# Side-chain swaps in a minibinder against a MarR-type helix-turn-helix protein

A lone histidine stood among the nonpolar and charged residues of the largely helical site studied here. The target was an HTH marR-type domain-containing protein from Actinomycetes, and the binder was a 64-residue miniprotein. All structures and binding outcomes were computed, and none was tested by experiment.

Target sequence: MLDAEGNSPGATEPRRPPVSREERMHTDRRNLPRLLSEAERWFDEALRAALEAAGAAPVSPTQIQLFAVLDEAGTTVSGLARRMGVTRQTAHQAVHGLVTAGLLAQVPDPASARQRLIRRTEEGRRAHRRAERILEGLEEELAARIGRAAADALRAALEAPWGPPPSARAPAVREDERTHAEGTAETEVEET

Starting binder: MSAYQKVLYYFLALPILRRRYRRAKRSGSPEDIAEARRAFENFKRAFKRVFGEELSDEDLEKPL

Folding the sequences together gives this model.
Amino acid sequence: MLDAEGNSPGATEPRRPPVSREERMHTDRRNLPRLLSEAERWFDEALRAALEAAGAAPVSPTQIQLFAVLDEAGTTVSGLARRMGVTRQTAHQAVHGLVTAGLLAQVPDPASARQRLIRRTEEGRRAHRRAERILEGLEEELAARIGRAAADALRAALEAPWGPPPSARAPAVREDERTHAEGTAETEVEET
Amino acid sequence: MSAYQKVLYYFLALPILRRRYRRAKRSGSPEDIAEARRAFENFKRAFKRVFGEELSDEDLEKPL
Repeated sequence: MLDAEGNSPGATEPRRPPVSREERMHTDRRNLPRLLSEAERWFDEALRAALEAAGAAPVSPTQIQLFAVLDEAGTTVSGLARRMGVTRQTAHQAVHGLVTAGLLAQVPDPASARQRLIRRTEEGRRAHRRAERILEGLEEELAARIGRAAADALRAALEAPWGPPPSARAPAVREDERTHAEGTAETEVEET
Repeated sequence: MSAYQKVLYYFLALPILRRRYRRAKRSGSPEDIAEARRAFENFKRAFKRVFGEELSDEDLEKPL
């Protein structure tokens, strides 16, 4: 699919040269949330996805979300509901649809005789692996363009434990920084 | 939806469409069969747009 055969999107390379350090200092530097959004868009555009989540789609967005958060070993319906942030009834309905479709099954929970785990069937595992291979191919293309070391560093940074997000409130204003700004370029007000 | 979820949609949808087609064939209803085929044809066009791959009637009838 990606670079295997007959796929010849020659536009796999960057369109413009990298911005020099001096140019970044003179132009608006993109903040990290914006960069992450643009990176995610890169994956979306490579897929050429025009996915509509509405209407008569054969798989609902809730079913896709539920399938995506499953553990290899299986998860209870209550566990799925918690991971998805939905009611247990909503998770149960999505499970039922995917079980009916032959993509999921219920199995006994070895830790609790009264509980059942939801797992992928063999057909469900095949669907999962095919999706993973597509994404792995996109990562390999990224690594080919920016270098393996840069791609590995990006993955490591994203996989690192970031901890809980901080408060979005502004940090304490440094009282002495604003009074030292004169006629020269200095700390921007938005940095307070 | 994330890019992962968008890719996953296409690989979850195919077995669902296959089951719908098989159910329609078991019913013997020409209307149900035609509806299932239209759904598959619409999906085939979307799949080709996203992955550049042409699905065939064999993909509808056999497990993958």

The binder's first helix made most of the contacts, including a hydrogen bond from its Tyr4 to that histidine, target His128. Each variant was built on the best design so far, called the template, and compared with it.

## F11Y+R49Q

The F11Y+R49Q variant was predicted to associate far less readily than the template. Binder Phe11 had rested against target Ala127, Arg130, Ala131 and Ile134, whereas tyrosine kept only Ala127 and Arg130. Gln49, replacing an arginine with no stable contact, only grazed the target. The added hydroxyl may have suited the nonpolar patch poorly, although neither swap was tried alone.

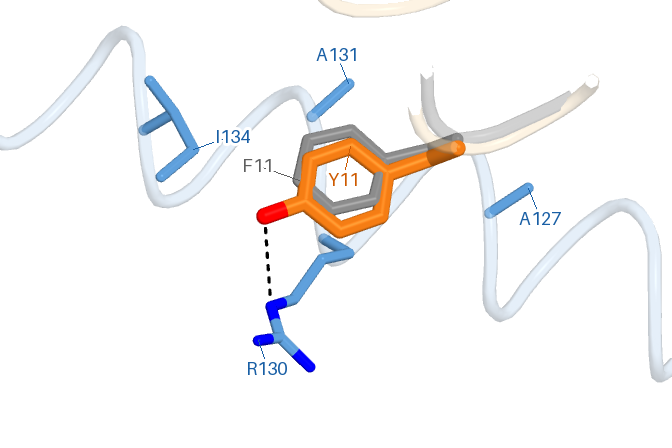
F11Y beside target Ala127, Arg130, Ala131 and Ile134, with the old side chain gray, the new one orange and target residues blue. Only one of the repeated predictions is pictured each time, with dashes for its possible hydrogen bonds; only those that persist from model to model count as bonds in the text.

## M1W+F51M

Carrying M1W+F51M, the binder was expected to attach much less firmly. Its N-terminal Met1 had touched target Leu51 and Ile64, and Phe51 in its second helix had touched target Ile134. No reliable pose emerged, so the effects of added bulk at one position and a lost ring at the other could not be separated.

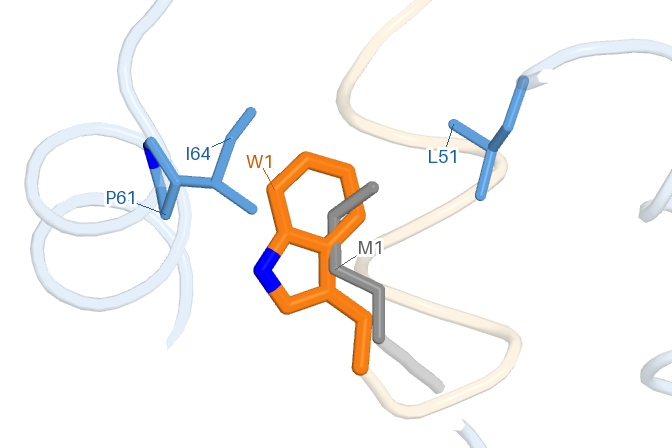
M1W with target Leu51, Pro61 and Ile64.

## Y9M

The model suggested that Y9M left affinity far lower than before. In the first helix, binder Tyr9 had spanned target Leu51, Pro58, Val59 and Ile64, but methionine reached only Ala54 and Ile64. The backbone hydrogen bond from binder Ala3 to target Glu40 also disappeared. A flexible chain apparently could not replace the broad ring.

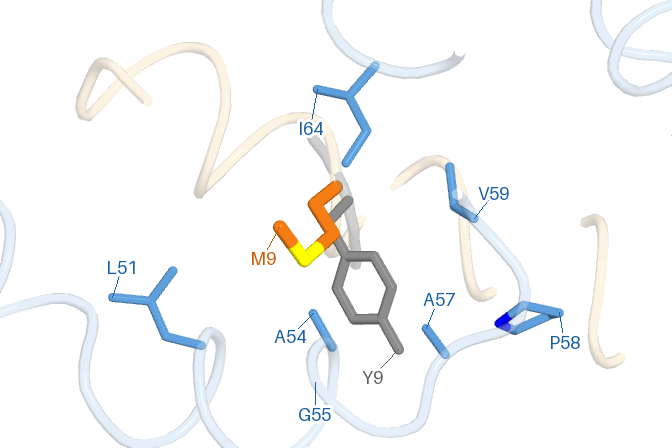
Y9M with target Leu51, Ala54, Pro58, Val59 and Ile64.

## Y9D

Our calculations indicated that Y9D strongly disfavored complex formation. The binder could no longer be placed with confidence. Aspartate probably both removed the ring's packing and put a charge against a nonpolar surface.

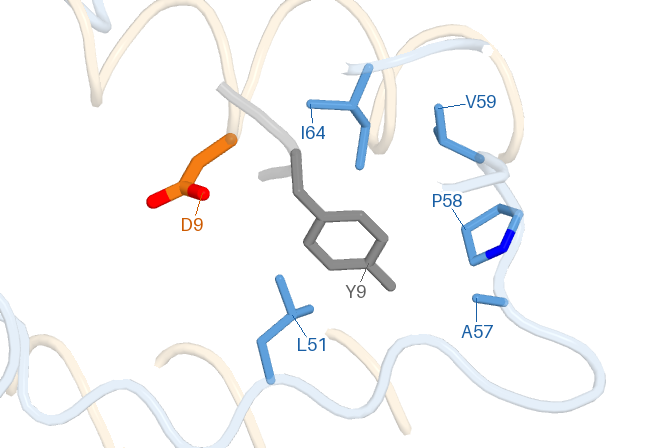
The Y9D variant laid onto the earlier pose, with target Leu51, Pro58, Val59 and Ile64.

## M1V+Y9I

Relative to the template, M1V+Y9I made a much poorer predicted binder. Both swaps put shorter, β-branched side chains where the originals had reached target Leu51 and Ile64, and no dependable pose resulted. This agreed with a need for the ring at binder position 9, though M1V may have contributed.

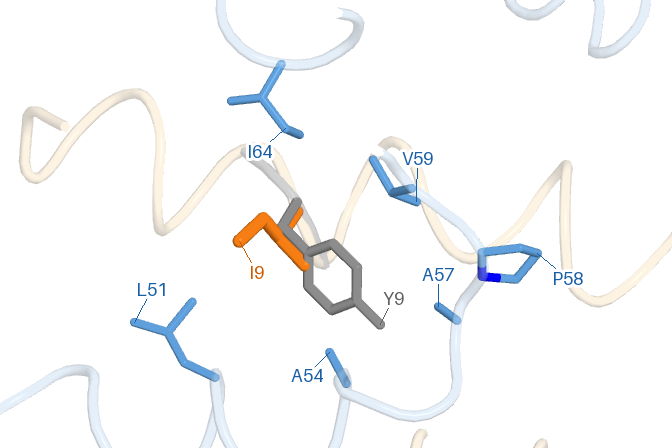
Y9I with target Leu51, Pro58, Val59 and Ile64.

## A3K

For this binder, A3K helped predicted binding. Ala3, near the start of the first helix, had touched target Phe43 and hydrogen-bonded to Glu40 through its backbone. Lysine formed salt bridges with target Glu40 and Asp44 and lay along Phe43 and Leu47, while binder Lys6 gave up its own bridge to Asp44. A hydrocarbon stem with a positive tip seemed well matched to this mixed nonpolar and acidic patch. The variant became the template.

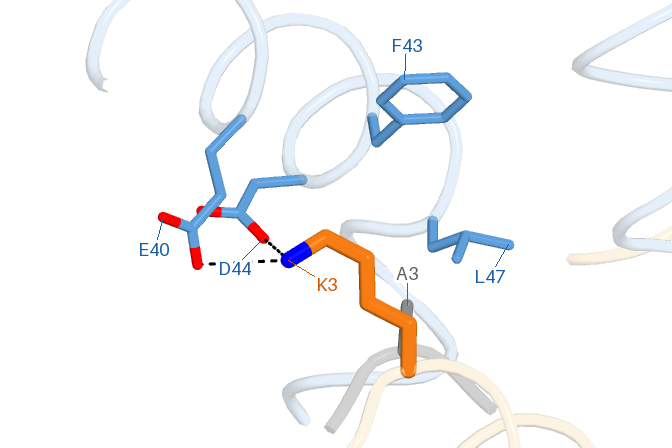
A3K with target Glu40, Phe43, Asp44 and Leu47.

## V50A

The V50A variant was predicted to associate about as readily as the template. In the binder's second helix, Val50 had touched target Ala49 and Ala50, and alanine kept only the latter. Binder Tyr10 gained a hydrogen bond to the backbone of target Ala50, perhaps offsetting the lost packing. The template was unchanged.

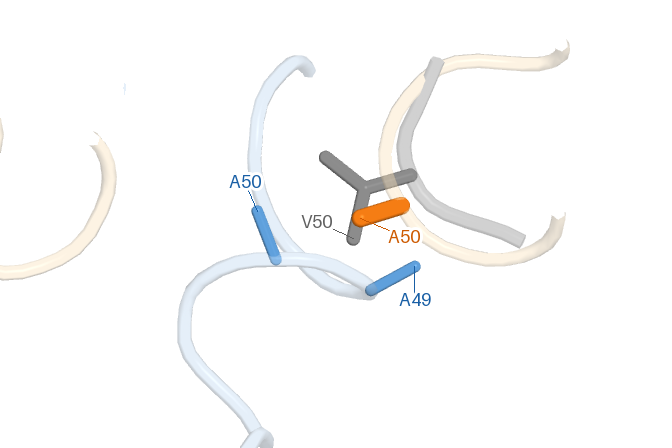
V50A with target Ala49 and Ala50.

## Y10F+R19K

With Y10F+R19K, the binder was expected to attach far less firmly. In the first helix, Tyr10 had leaned on target Ala50 and Arg19 on target Ala101. Both swaps were conservative, yet the pose became uncertain, a result that these modest contacts did not explain.

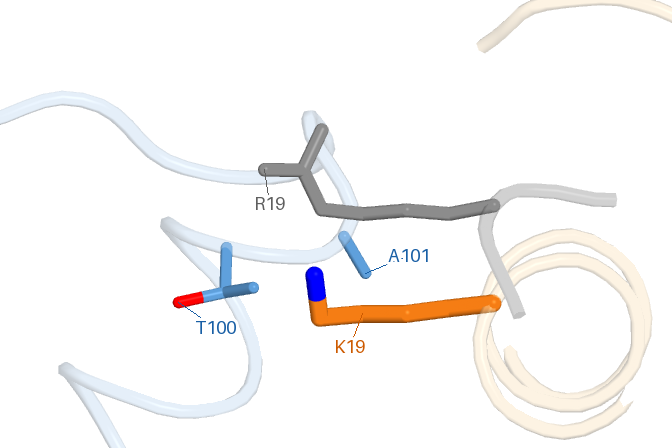
R19K with target Thr100 and Ala101.

## Q5E+V50A

The model suggested that Q5E+V50A raised affinity. In the first helix, Glu5 kept glutamine's contacts with target Ile64 and Ala68 and added Gln65. Binder Ala50 again lost target Ala49, and Tyr10 again gained its hydrogen bond. Because V50A alone had been neutral, the gain probably came from Q5E or from the pairing, although no salt bridge to Glu5 appeared. Both swaps were carried forward.

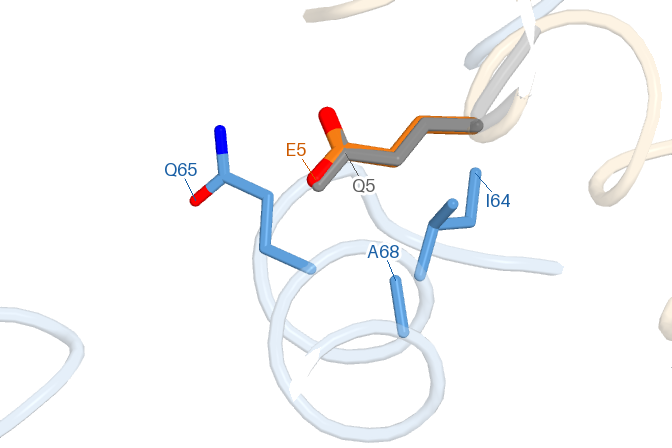
Q5E with target Ile64, Gln65 and Ala68.

## L8Q

Our calculations indicated that L8Q weighed heavily against complex formation. Binder Leu8 had nestled among target Ile64, Phe67, Ala68 and Ala131, and with glutamine no credible pose was found. A polar amide would probably lose its water here without finding hydrogen-bond partners.

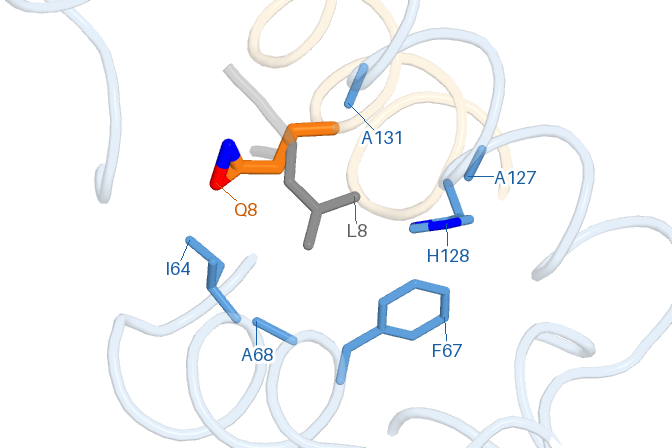
The L8Q variant laid onto the earlier pose, with target Ile64, Phe67, Ala68 and Ala131.

## K3E

Compared with the template, K3E gave a far poorer predicted binder. Glutamate still lay against target Phe43 and Leu47, but its negative charge sat close to Glu40 and Asp44, where lysine had formed salt bridges. With much of the packing preserved, charge repulsion was the likely cause.

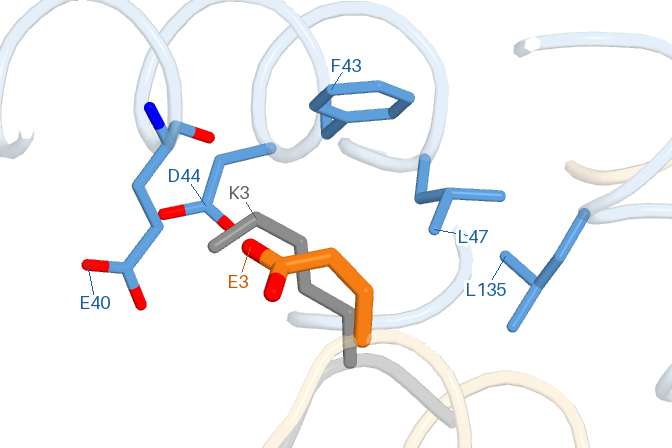
K3E with target Glu40, Phe43, Asp44 and Leu47.

## R20D

In the model, R20D helped binding. Arg20 in the first helix had rested on target Pro58, which aspartate hardly reached. Neighboring binder Arg19, however, gained hydrogen bonds to target Thr100 and the backbone of Gly97, while binder Ile16 lost target Leu103. The benefit may therefore have been indirect, with the removal of an adjacent positive charge letting Arg19 settle. The variant became the template.

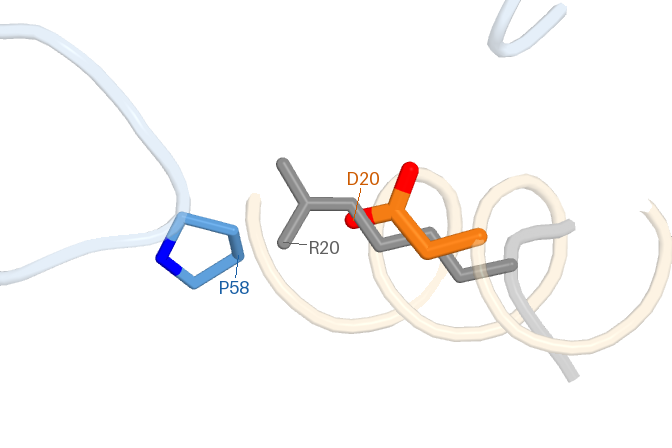
R20D with target Pro58.

## F11A

The F11A variant was predicted to associate much less readily than the template. Cutting the binder's ring back to a methyl group left no trustworthy pose. This single swap suggested that the packing of Phe11 on target Ala127, Arg130, Ala131 and Ile134 anchored the helix.

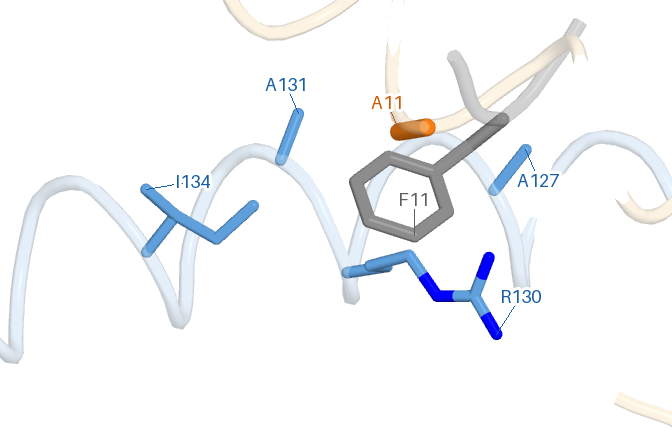
F11A with target Ala127, Arg130, Ala131 and Ile134.

## K3R

Carrying K3R, the binder was expected to attach less firmly. Arginine kept the salt bridge to target Asp44 and the contact with Leu47, but it lost Phe43 and traded the Glu40 bridge for a hydrogen bond to that residue's backbone. Positive charge alone seemed insufficient, and lysine's compact tip may have fitted the acidic pair better.

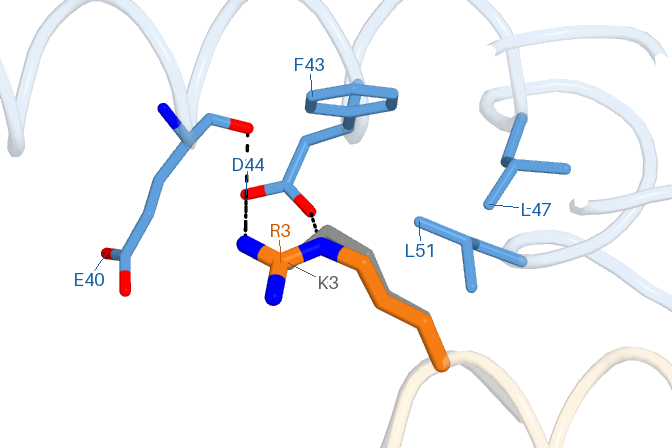
K3R with target Glu40, Phe43, Asp44 and Leu47.

## L8I+Y10F

The model suggested that L8I+Y10F left affinity far below the template's. Binder Leu8 had contacted target Phe67, Ala68 and Ala131, and Tyr10 had touched target Ala53 and hydrogen-bonded to the backbone of Ala50. The variant had no well-defined pose. Altered branching at position 8 or the missing hydroxyl at position 10 could each have been responsible.

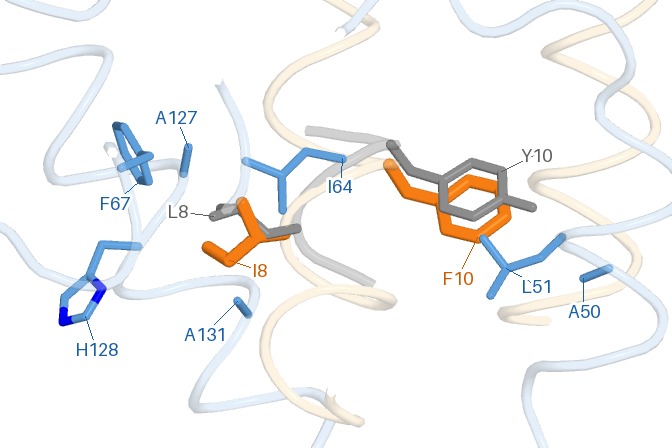
L8I and Y10F with target Ala50, Ile64, Phe67 and Ala131.

## E5N+F11E

Our calculations indicated that E5N+F11E markedly disfavored complex formation. Asparagine shortened the side chain that had met target Ile64, Gln65 and Ala68, while glutamate replaced the ring that had covered target Ala131 and Ile134. The pose was again unresolved. Given F11A, losing the ring may have sufficed, but the effect of E5N remained unknown.

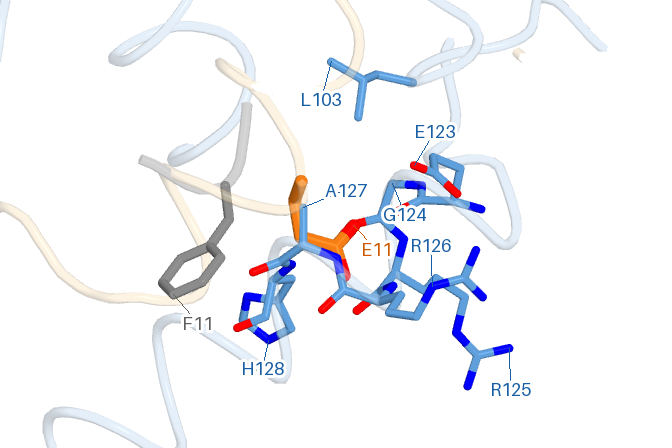
F11E, with the variant laid onto the earlier pose, near target Leu103, Glu123, Ala127 and His128.

## R19E+E53M

Relative to the template, R19E+E53M made a much weaker predicted binder. Glu19 made no lasting contact, forfeiting arginine's hydrogen bonds to target Gly97 and Thr100 and its packing on Ala101. Binder position 53, in a loop, made no stable contact before or after. R19E was thus the likelier cause, though it was not isolated.

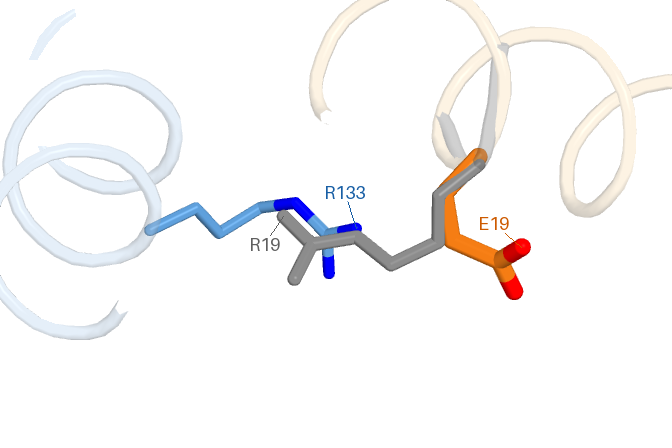
R19E, with the old binder laid onto the new pose, near target Arg133.

## K3A+L17F

For this binder, K3A+L17F greatly hindered predicted binding. Ala3 touched only target Phe43, and the return of the bridge between binder Lys6 and target Asp44 did not appear to compensate. In the first helix, Phe17 lost leucine's contact with target Pro58. Both losses may have counted.

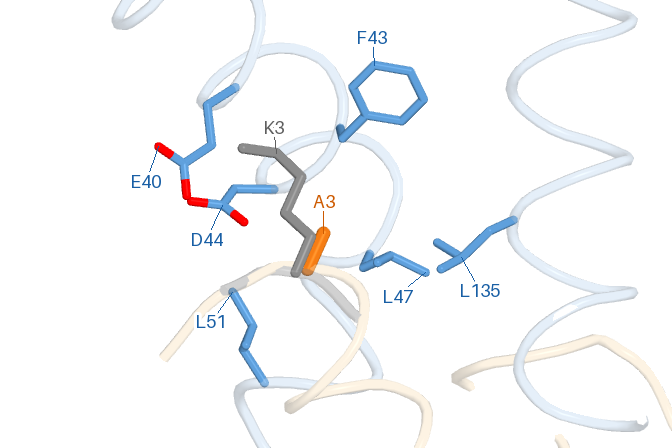
K3A with target Glu40, Phe43, Asp44 and Leu47.

## Final design and preferences of the site

The best design carried A3K+Q5E+R20D+V50A. It had a confidently modelled interface and was predicted to bind far better than the starting design.

Final binder: MSKYEKVLYYFLALPILRRDYRRAKRSGSPEDIAEARRAFENFKRAFKRAFGEELSDEDLEKPL

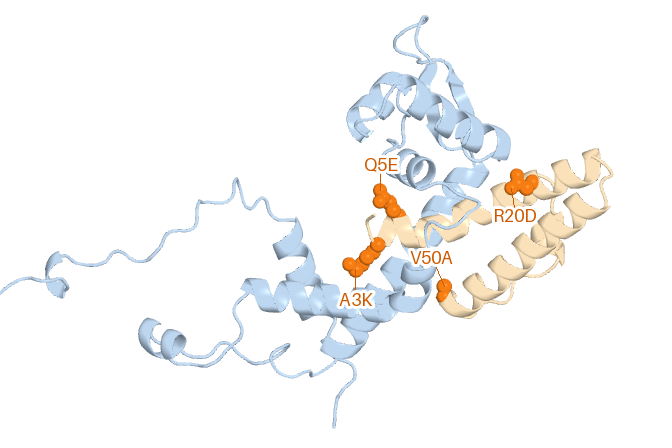
The final complex, with the target pale blue, the binder pale orange and the side chains changed from the start as orange spheres.

The predictions favored a first helix with its nonpolar face intact: Leu8 against target Phe67, Ala68 and Ala131, Tyr9 across target Ala54 to Val59 and Ile64, and Phe11 on target Ala127, Arg130, Ala131 and Ile134. Binder Tyr4, Val7 and Leu12 also packed extensively but were never varied.

Around that core, the predictions favored lysine at binder position 3, ahead of arginine, alanine or glutamate, to meet target Glu40 and Asp44. They favored aspartate at position 20 and, on evidence from paired swaps only, glutamate at 5, tyrosine at 10 and arginine at 19, the last donating hydrogen bonds to target Gly97 and Thr100. Position 50 accepted valine or alanine. The changes to avoid were a polar side chain at position 8, loss of the ring at 9 or 11, and negative charge beside the target's acidic pair.